Mutating a minibinder against Pseudoalteromonas phosphohistidine phosphatase

The target was phosphohistidine phosphatase from Pseudoalteromonas.

Target sequence: MKKIFIMRHGQAQSLSVTDESRMLTDFGRLEAQSMANKLQQDCKIDAILTSTYVRAKQTAEIVAAKQESIRYQDSFDDFIPSGDAENAAELIKAMVSYKPNLNNWLLVAHMPIVSYIVEQFCPDNMPIFATAAVAEIHYNEESGLAELVAMHLPDVGEKAS

Starting binder sequence: LKLKLTREEILKELEEIKKSGKIREAADDFFKFLEYYEDNLELSVEEAFEKAANSLPPEKRRQFQVYVLAMALGNPKGFEVYLEMVEKLKQ

The predicted pose of the binder on its target:
């Protein structure tokens, strides 16, 4: 049984330069930190895959800072906003197969491709992602079947005293 | 939402969209609508939905409206949670 966490990057700046260079806002960083804490408490992430876009990499860096278990980390154009979700899902499955000692994988990418990737694993599921939200998928390599177990949300914007 | 359809009518038209091979196109337009809403926080979701629908060619408008309603019916809690997160951005 492998765990595949699919994460949408945190809130990013509006168009100000190029799309690929849009950075996280301060709020987007808080969202990613909140989710990083939740993921740290949930399981030990072994591997991180990201889109090559700045906002996805920044989100992944925040998550990685809370994890001491990361043994593999890389970025691929397969996960950019214009990426093909079928090819992206197949790349994830190939990486999981080639690195059998890594059990807990995180992908950081963009809506809508994150929603479509979940659908590739779980045909009846195409969830809507808020920024920094994480879909938790349990993937059985032997059967090729996957289950969407939970959607995790960041816990920000509720600074009540 | 101005389109008044029963649950059964929405699901039937969704199946027609699936059979015609247009589900990915409808989903792409749905997510473009959500992106538009996120970029225009002064709009209500209903206003953003209406503007997104009106920006489409007439032949795609009903397909889009049906798909949005179907997504709301199929995962009402997920859609509600997404909307609540966007509402927090307005504050």
């Amino acid at each position: 049984m492998k765990k595949i966490f699919i994460m949408r990057h945190g809130q990013a700046q509006s168009l100000s330069v190029t799309d690929e260079s849009r950075m996280l806002t301060d709020f987007g960083r808080l969202e990613a930190q909140s989710m990083a804490n939740k993921l740290q408490q949930d399981c030990k992430i072994d591997a991180i895959l990201t889109s090559t876009y700045v906002r996805a990499k920044q989100t992944a860096e925040i998550v990685a800072a809370k994890q001491e278990s990361i043994r593999y980390q890389d970025s691929f154009d397969d996960f950019i906003p214009s990426g093909d979700a079928e090819n992206a899902a197949e790349l994830i499955k190939a990486m999981v197969s080639y690195k059998p000692n890594l059990n807990n994988w995180l992908l950081v990418a963009h809506m809508p491709i994150v929603s479509y990737i979940v659908e590739q694993f779980c045909p009846d599921n195409m969830p809507i992602f808020a920024t920094a939200a994480v879909a938790e998928i349990h993937y059985n390599e032997e059967s090729g079947l996957a289950e969407l177990v939970a959607m995790h949300l960041p816990d920000v914007g509720e600074k009540a005293s | 939402l101005k389109l008044k359809l029963t649950r059964e009518e929405i699901l039937k038209e969704l199946e027609e969209i699936k059979k015609s091979g247009k589900i990915r196109e409808a989903a792409d337009d749905f997510f473009k609508f959500l992106e538009y809403y996120e970029d225009n926080l002064e709009l209500s979701v209903e206003e953003a939905f209406e503007k997104a629908a009106n920006s489409l060619p007439p032949e795609k408008r009903r397909q889009f409206q049906v798909y949005v309603l179907a997504m709301a019916l199929g995962n009402p809690k997920g859609f509600e949670v997404y909307l609540e997160m966007v509402e927090k951005l307005k504050q």

All structures and effects on binding described here were computed, and none was tested by experiment.

1. M85E was, by prediction, a far better binder than the starting design. Met85, on binder helix 5, had rested against the target's Ala130. Glutamate kept that contact and also reached the target's Leu153, which may explain the gain. This variant became the working design.

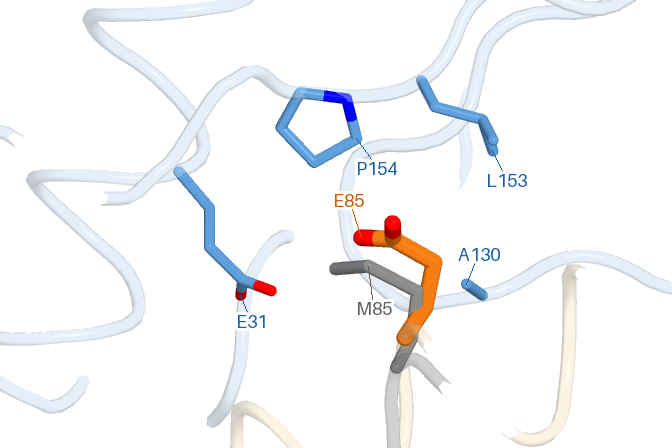
M85E near target Glu31, Ala130, Leu153 and Pro154, with the old side chain gray, the new one orange and target residues blue. Each close-up shows one of several predicted models, with close polar atoms joined by dashes; the description keeps to bonds found in a majority of the models.

2. In predicted binding, the K77E/Y82F variant was severely impaired. On binder helix 5, Lys77 had made no lasting contact, whereas Tyr82 had lain against target Ile128, Phe129 and Ala130. The variant could not be placed reliably on the target. Loss of the tyrosine hydroxyl was a plausible cause, but the charge reversal could also have mattered.

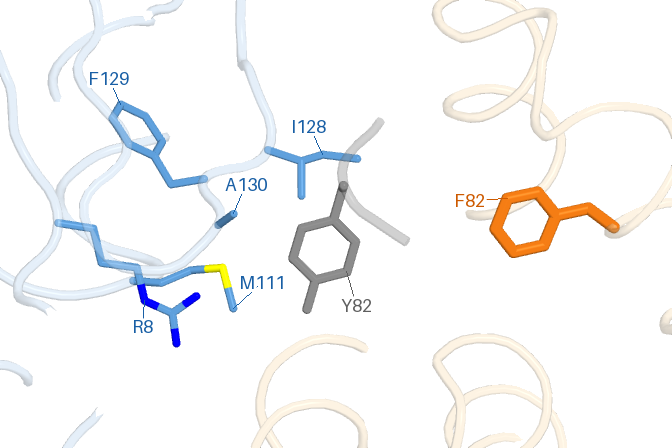
Y82F, overlaid on the earlier design's pose, near target Ile128, Phe129 and Ala130.

3. Mutated by F31Y, the binder was expected to bind much less strongly. Phe31, on binder helix 2, had nestled among target Met111, Pro112, Ser115, Tyr116 and Met126. Adding just a hydroxyl left no dependable model of the complex, suggesting that this largely nonpolar site lacked room or a hydrogen-bond partner for it.

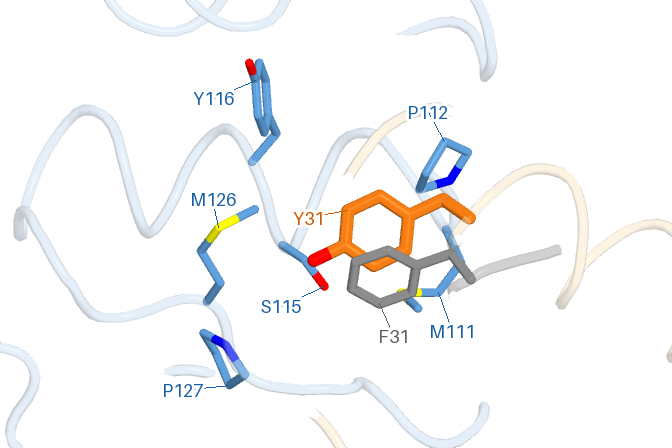
F31Y among target Met111, Pro112, Ser115, Tyr116 and Met126.

4. With F31N in place, the binder was predicted to fall far short of the working design. Its position on the target became uncertain. Asparagine is small and polar, and probably could not replace the broad hydrophobic contact of the phenyl ring.

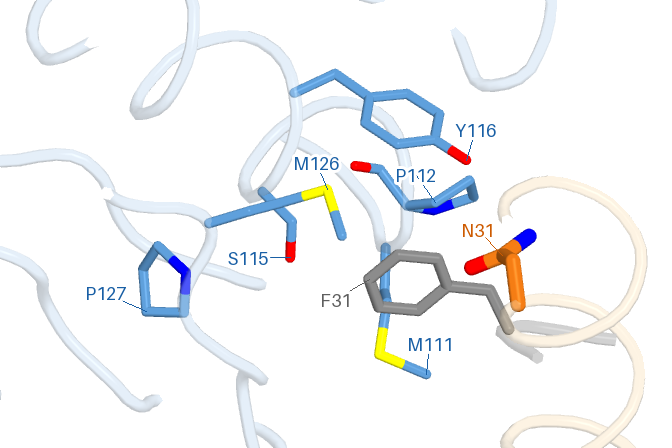
F31N, superimposed on the earlier design's pose, with target Met111, Pro112, Tyr116 and Met126.

5. Q63E/Y82F was modeled as a much worse binder. Gln63, on binder helix 4, had no stable target contact to lose, yet no convincing complex emerged. This second setback involving Y82F strengthened the suspicion that the hydroxyl mattered, although the tyrosine's contacts included no hydrogen bond to explain why.

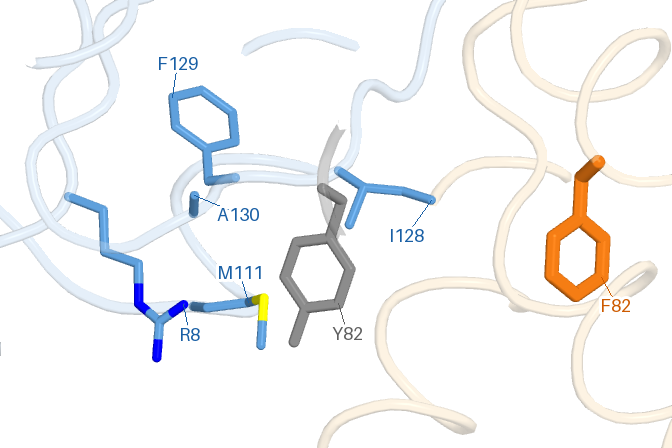
Y82F, laid onto the earlier design's pose, beside target Ile128, Phe129 and Ala130.

6. Computed binding of the A27L variant was greatly weakened. Ala27, on binder helix 2, had sat against the target's Tyr116, and with leucine the binding arrangement was unresolved. Alanine lets a helix approach a surface closely, so the larger side chain may have held the two proteins apart.

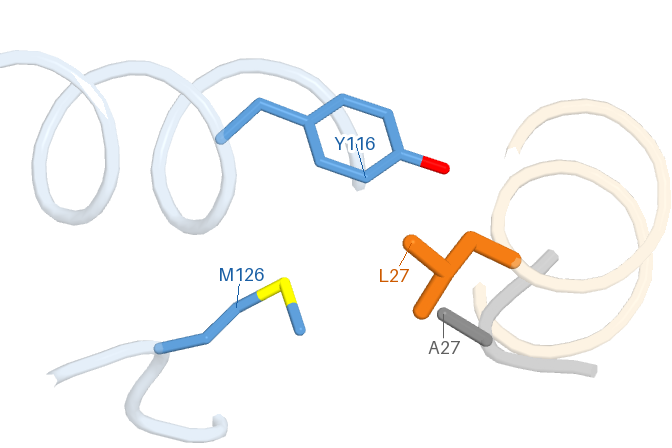
A27L beside target Tyr116 and Met126.

7. Given R24L/E38F, the binder was predicted to hold the target far less tightly. On binder helix 2, Arg24 had leaned on target Tyr116, and Glu38 had formed a salt bridge with target Arg8. The variant had no trustworthy placement. Phenylalanine cannot supply that charge pairing, but neither mutation was tried alone.

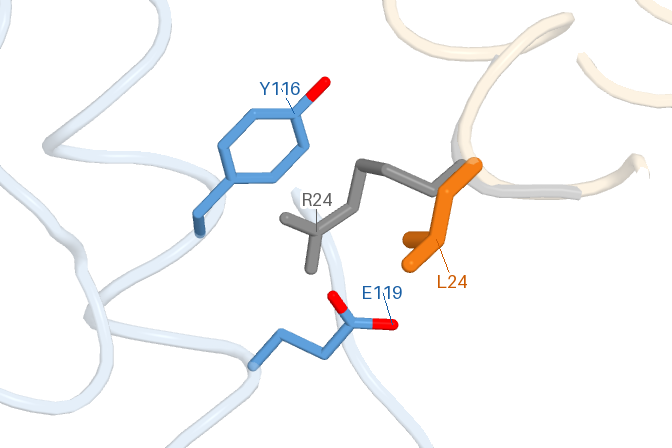
R24L, overlaid on the earlier design's pose, with target Tyr116 and Glu119.

8. Carrying F31Y/L89K, the binder badly underperformed the working design in the predictions. Leu89, on binder helix 5, had contacted the target's Gln11 and Phe27; where lysine would sit was unclear, as was the whole interface. Because F31Y had been very damaging alone, this variant said little about position 89.

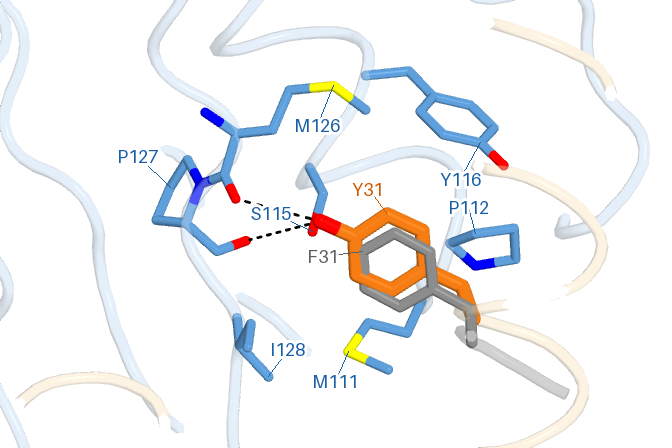
F31Y near target Met111, Pro112, Tyr116, Met126 and Ile128.

9. L34D/Y67D gave a far poorer predicted binder. Leu34, on binder helix 2, had only grazed target Met111 and Ile128, while Tyr67, on helix 4, had brushed target Met126. Even so, the modeled complex became unreliable. Placing negative charges beside nonpolar residues may have been costly, and aspartate also tends to destabilize helices.

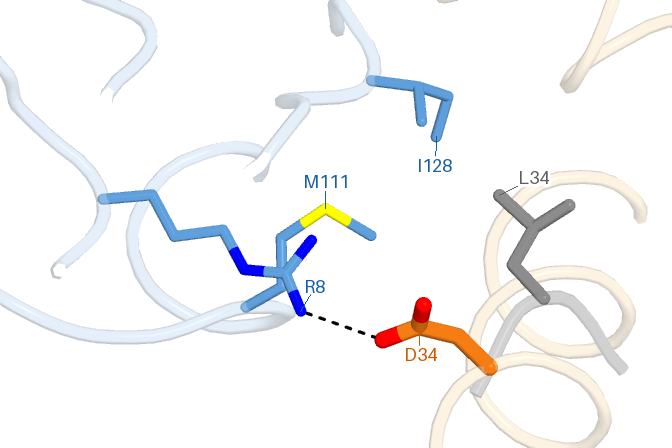
L34D with target Arg8, Met111 and Ile128.

10. For the V81K/Y82F variant, modeled binding was sharply reduced. Val81, on binder helix 5, had made a hydrophobic contact with target Leu153, and the variant found no well-defined binding mode. Y82F had now fared poorly with three different partners, making it the simplest shared explanation, though the lysine could have contributed.

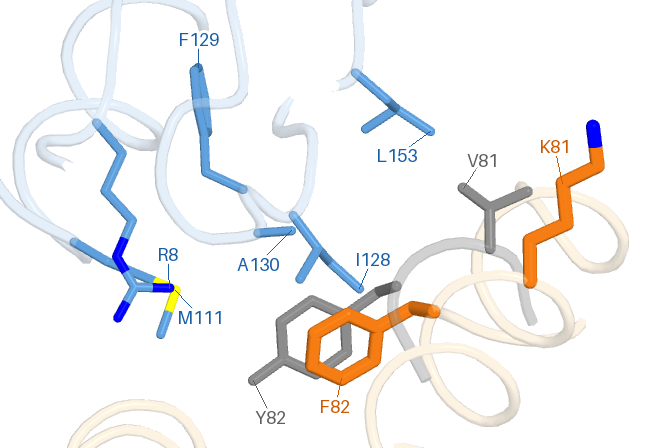
V81K/Y82F, superimposed on the earlier design's pose, near target Ile128, Phe129, Ala130 and Leu153.

11. After F31S/K88L, the binder was expected to bind much more weakly. Lys88, on binder helix 5, had merely skimmed the target's Phe27, Pro154 and Val156, whereas the binder's Phe31 had been extensively engaged. No new contacts could be assigned with confidence. Given the earlier single mutations at position 31, losing the ring was the likelier cause.

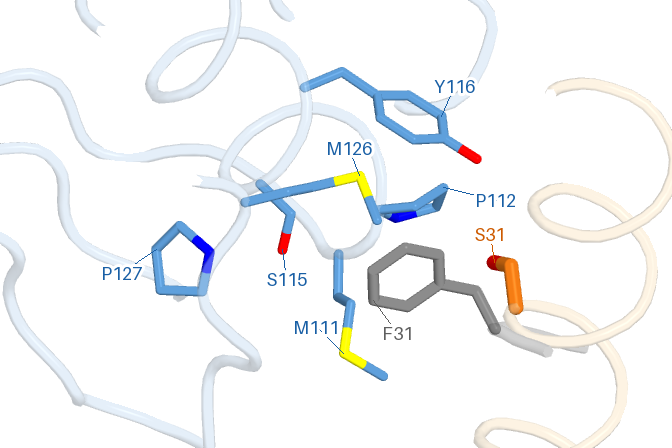
F31S, laid onto the earlier design's pose, among target Met111, Pro112, Tyr116 and Met126.

12. With F30T, the binder trailed far behind the working design in predicted binding. Phe30, on binder helix 2, had pressed against target Ile128, and the threonine variant could not be positioned with any certainty. A short, branched, polar side chain probably suited both that hydrophobic contact and the helix less well.

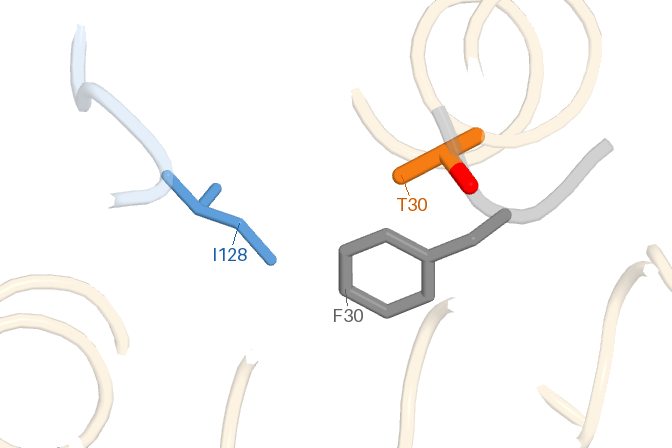
F30T beside target Ile128.

13. A27F/V81F was computed to be a much worse binder. It put bulky rings where the binder's Ala27 had met target Tyr116 and its Val81 had met target Leu153, and no credible interface resulted. Crowding at position 27 would agree with A27L, although the two mutations' effects could not be separated.

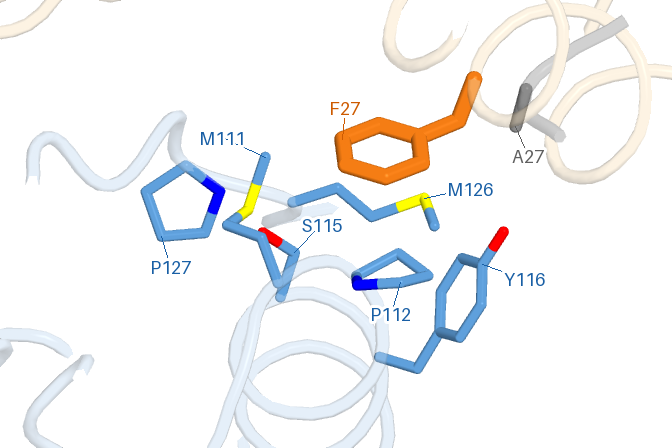
A27F near target Pro112, Ser115, Tyr116 and Met126.

14. In predicted binding, the V81A/E85Q variant was improved. On binder helix 5, Ala81 retained only a glancing contact with target Leu153. Gln85 preserved glutamate's contacts with target Ala130 and Leu153 and added a hydrogen bond to the backbone of target Pro154. Unlike a carboxylate, an amide can donate a hydrogen bond to a backbone carbonyl. That may have helped, but this comparison alone could not divide the credit. Both mutations entered the working design.

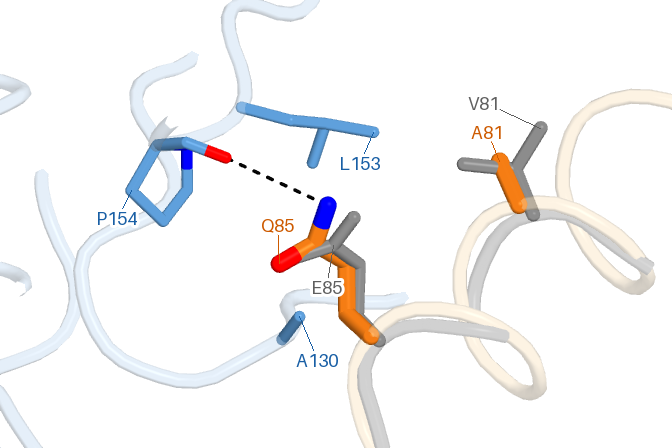
V81A/E85Q with target Ala130, Leu153 and Pro154.

15. Once mutated by E35R/Y82Q, the binder was predicted to bind far less strongly. Glu35, on binder helix 2, had been in marginal contact with target Met111 and Pro112, while the binder's Tyr82 had still lain along target residues 128 to 130. The variant's placement was doubtful. Removing the aromatic ring from that loop plausibly hurt, as might the charge reversal.

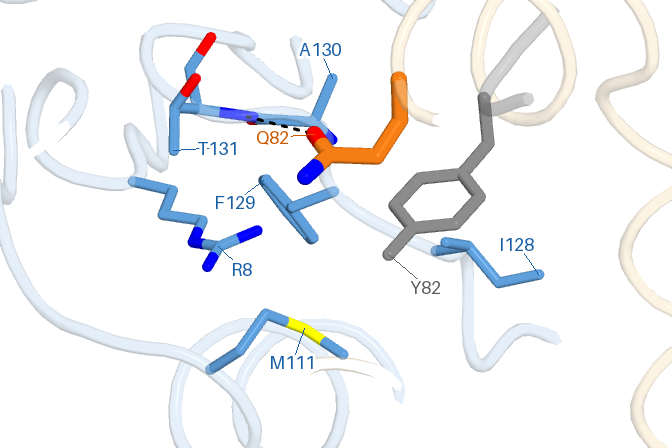
Y82Q beside target Ile128, Phe129, Ala130 and Thr131.

16. With F30A in place, the binder was computed to perform far below the working design. Alanine lost the steady contact that Phe30 had made with target Ile128. The binder's Leu34 settled against Ile128 instead, evidently without compensating. Together with F30T, this suggested that position 30 needed a large hydrophobic side chain.

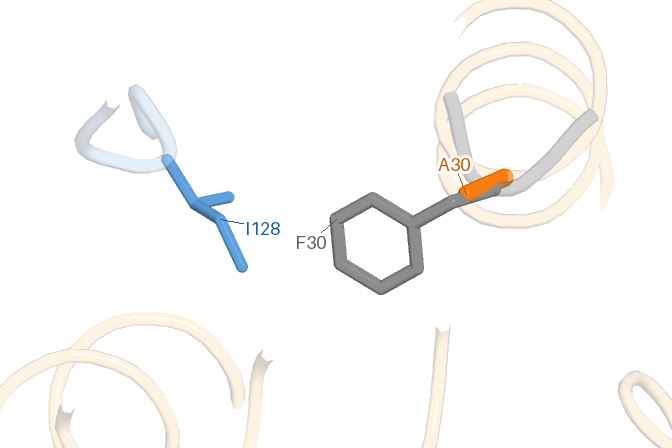
F30A beside target Ile128.

17. Q85E was, by prediction, a worse binder. Glutamate still touched target Ala130 and Leu153, but it lost the hydrogen bond to the target's Pro154 backbone and put a negative charge near the target's Glu31. Since the binder's Ala81 was unchanged, this isolated glutamine's advantage, probably a mix of hydrogen bonding and avoided repulsion. Glutamate's earlier gain over methionine may have reflected the Leu153 contact that it shared with glutamine. The working design kept Gln85.

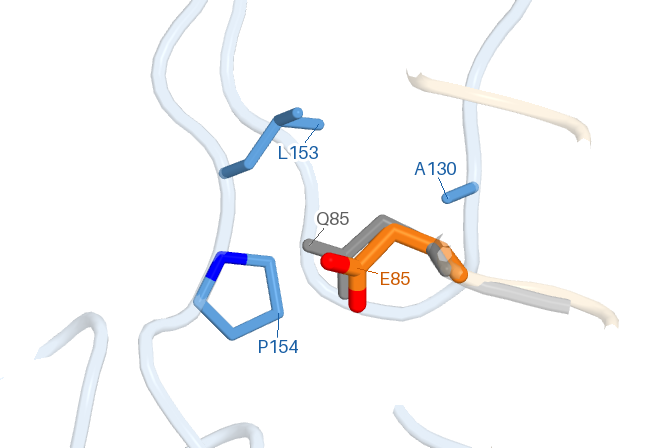
Q85E with target Ala130, Leu153 and Pro154.

The best design overall was variant 14, which differed from the start by V81A/M85Q. It was predicted to bind far better than the starting design, and its interface was modeled with confidence.

Final binder sequence: LKLKLTREEILKELEEIKKSGKIREAADDFFKFLEYYEDNLELSVEEAFEKAANSLPPEKRRQFQVYVLAMALGNPKGFEAYLEQVEKLKQ

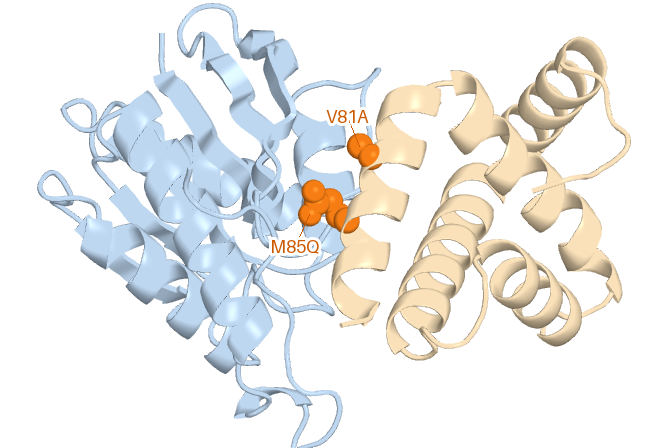
The final complex, with the target pale blue, the binder pale orange and the side chains changed by V81A/M85Q as orange spheres.

The predictions favored a binder that covered the target's hydrophobic surface with aromatic side chains. On binder helix 2, that meant Phe31 among target Met111, Pro112, Ser115, Tyr116 and Met126, Phe30 against target Ile128, and a small Ala27 beside target Tyr116. On helix 5, they favored Tyr82 along the target's Ile128 to Ala130 loop, although that evidence came entirely from paired mutations.

Polar contacts completed the modeled interface. Binder position 85 did best with glutamine, a neutral side chain able to reach target Leu153 and hydrogen-bond to the Pro154 backbone, while alanine sufficed at position 81. The binder's Arg24 and Glu38 formed salt bridges with target Glu119 and Arg8, respectively, and its Asp28 hydrogen-bonded to target Tyr116, though none of these was probed individually.

The predictions argued against shrinking the binder's Phe30, making Phe31 more polar or enlarging Ala27. More tentatively, they disfavored replacing Tyr82, even with phenylalanine, or introducing aspartates beside the target's nonpolar patch.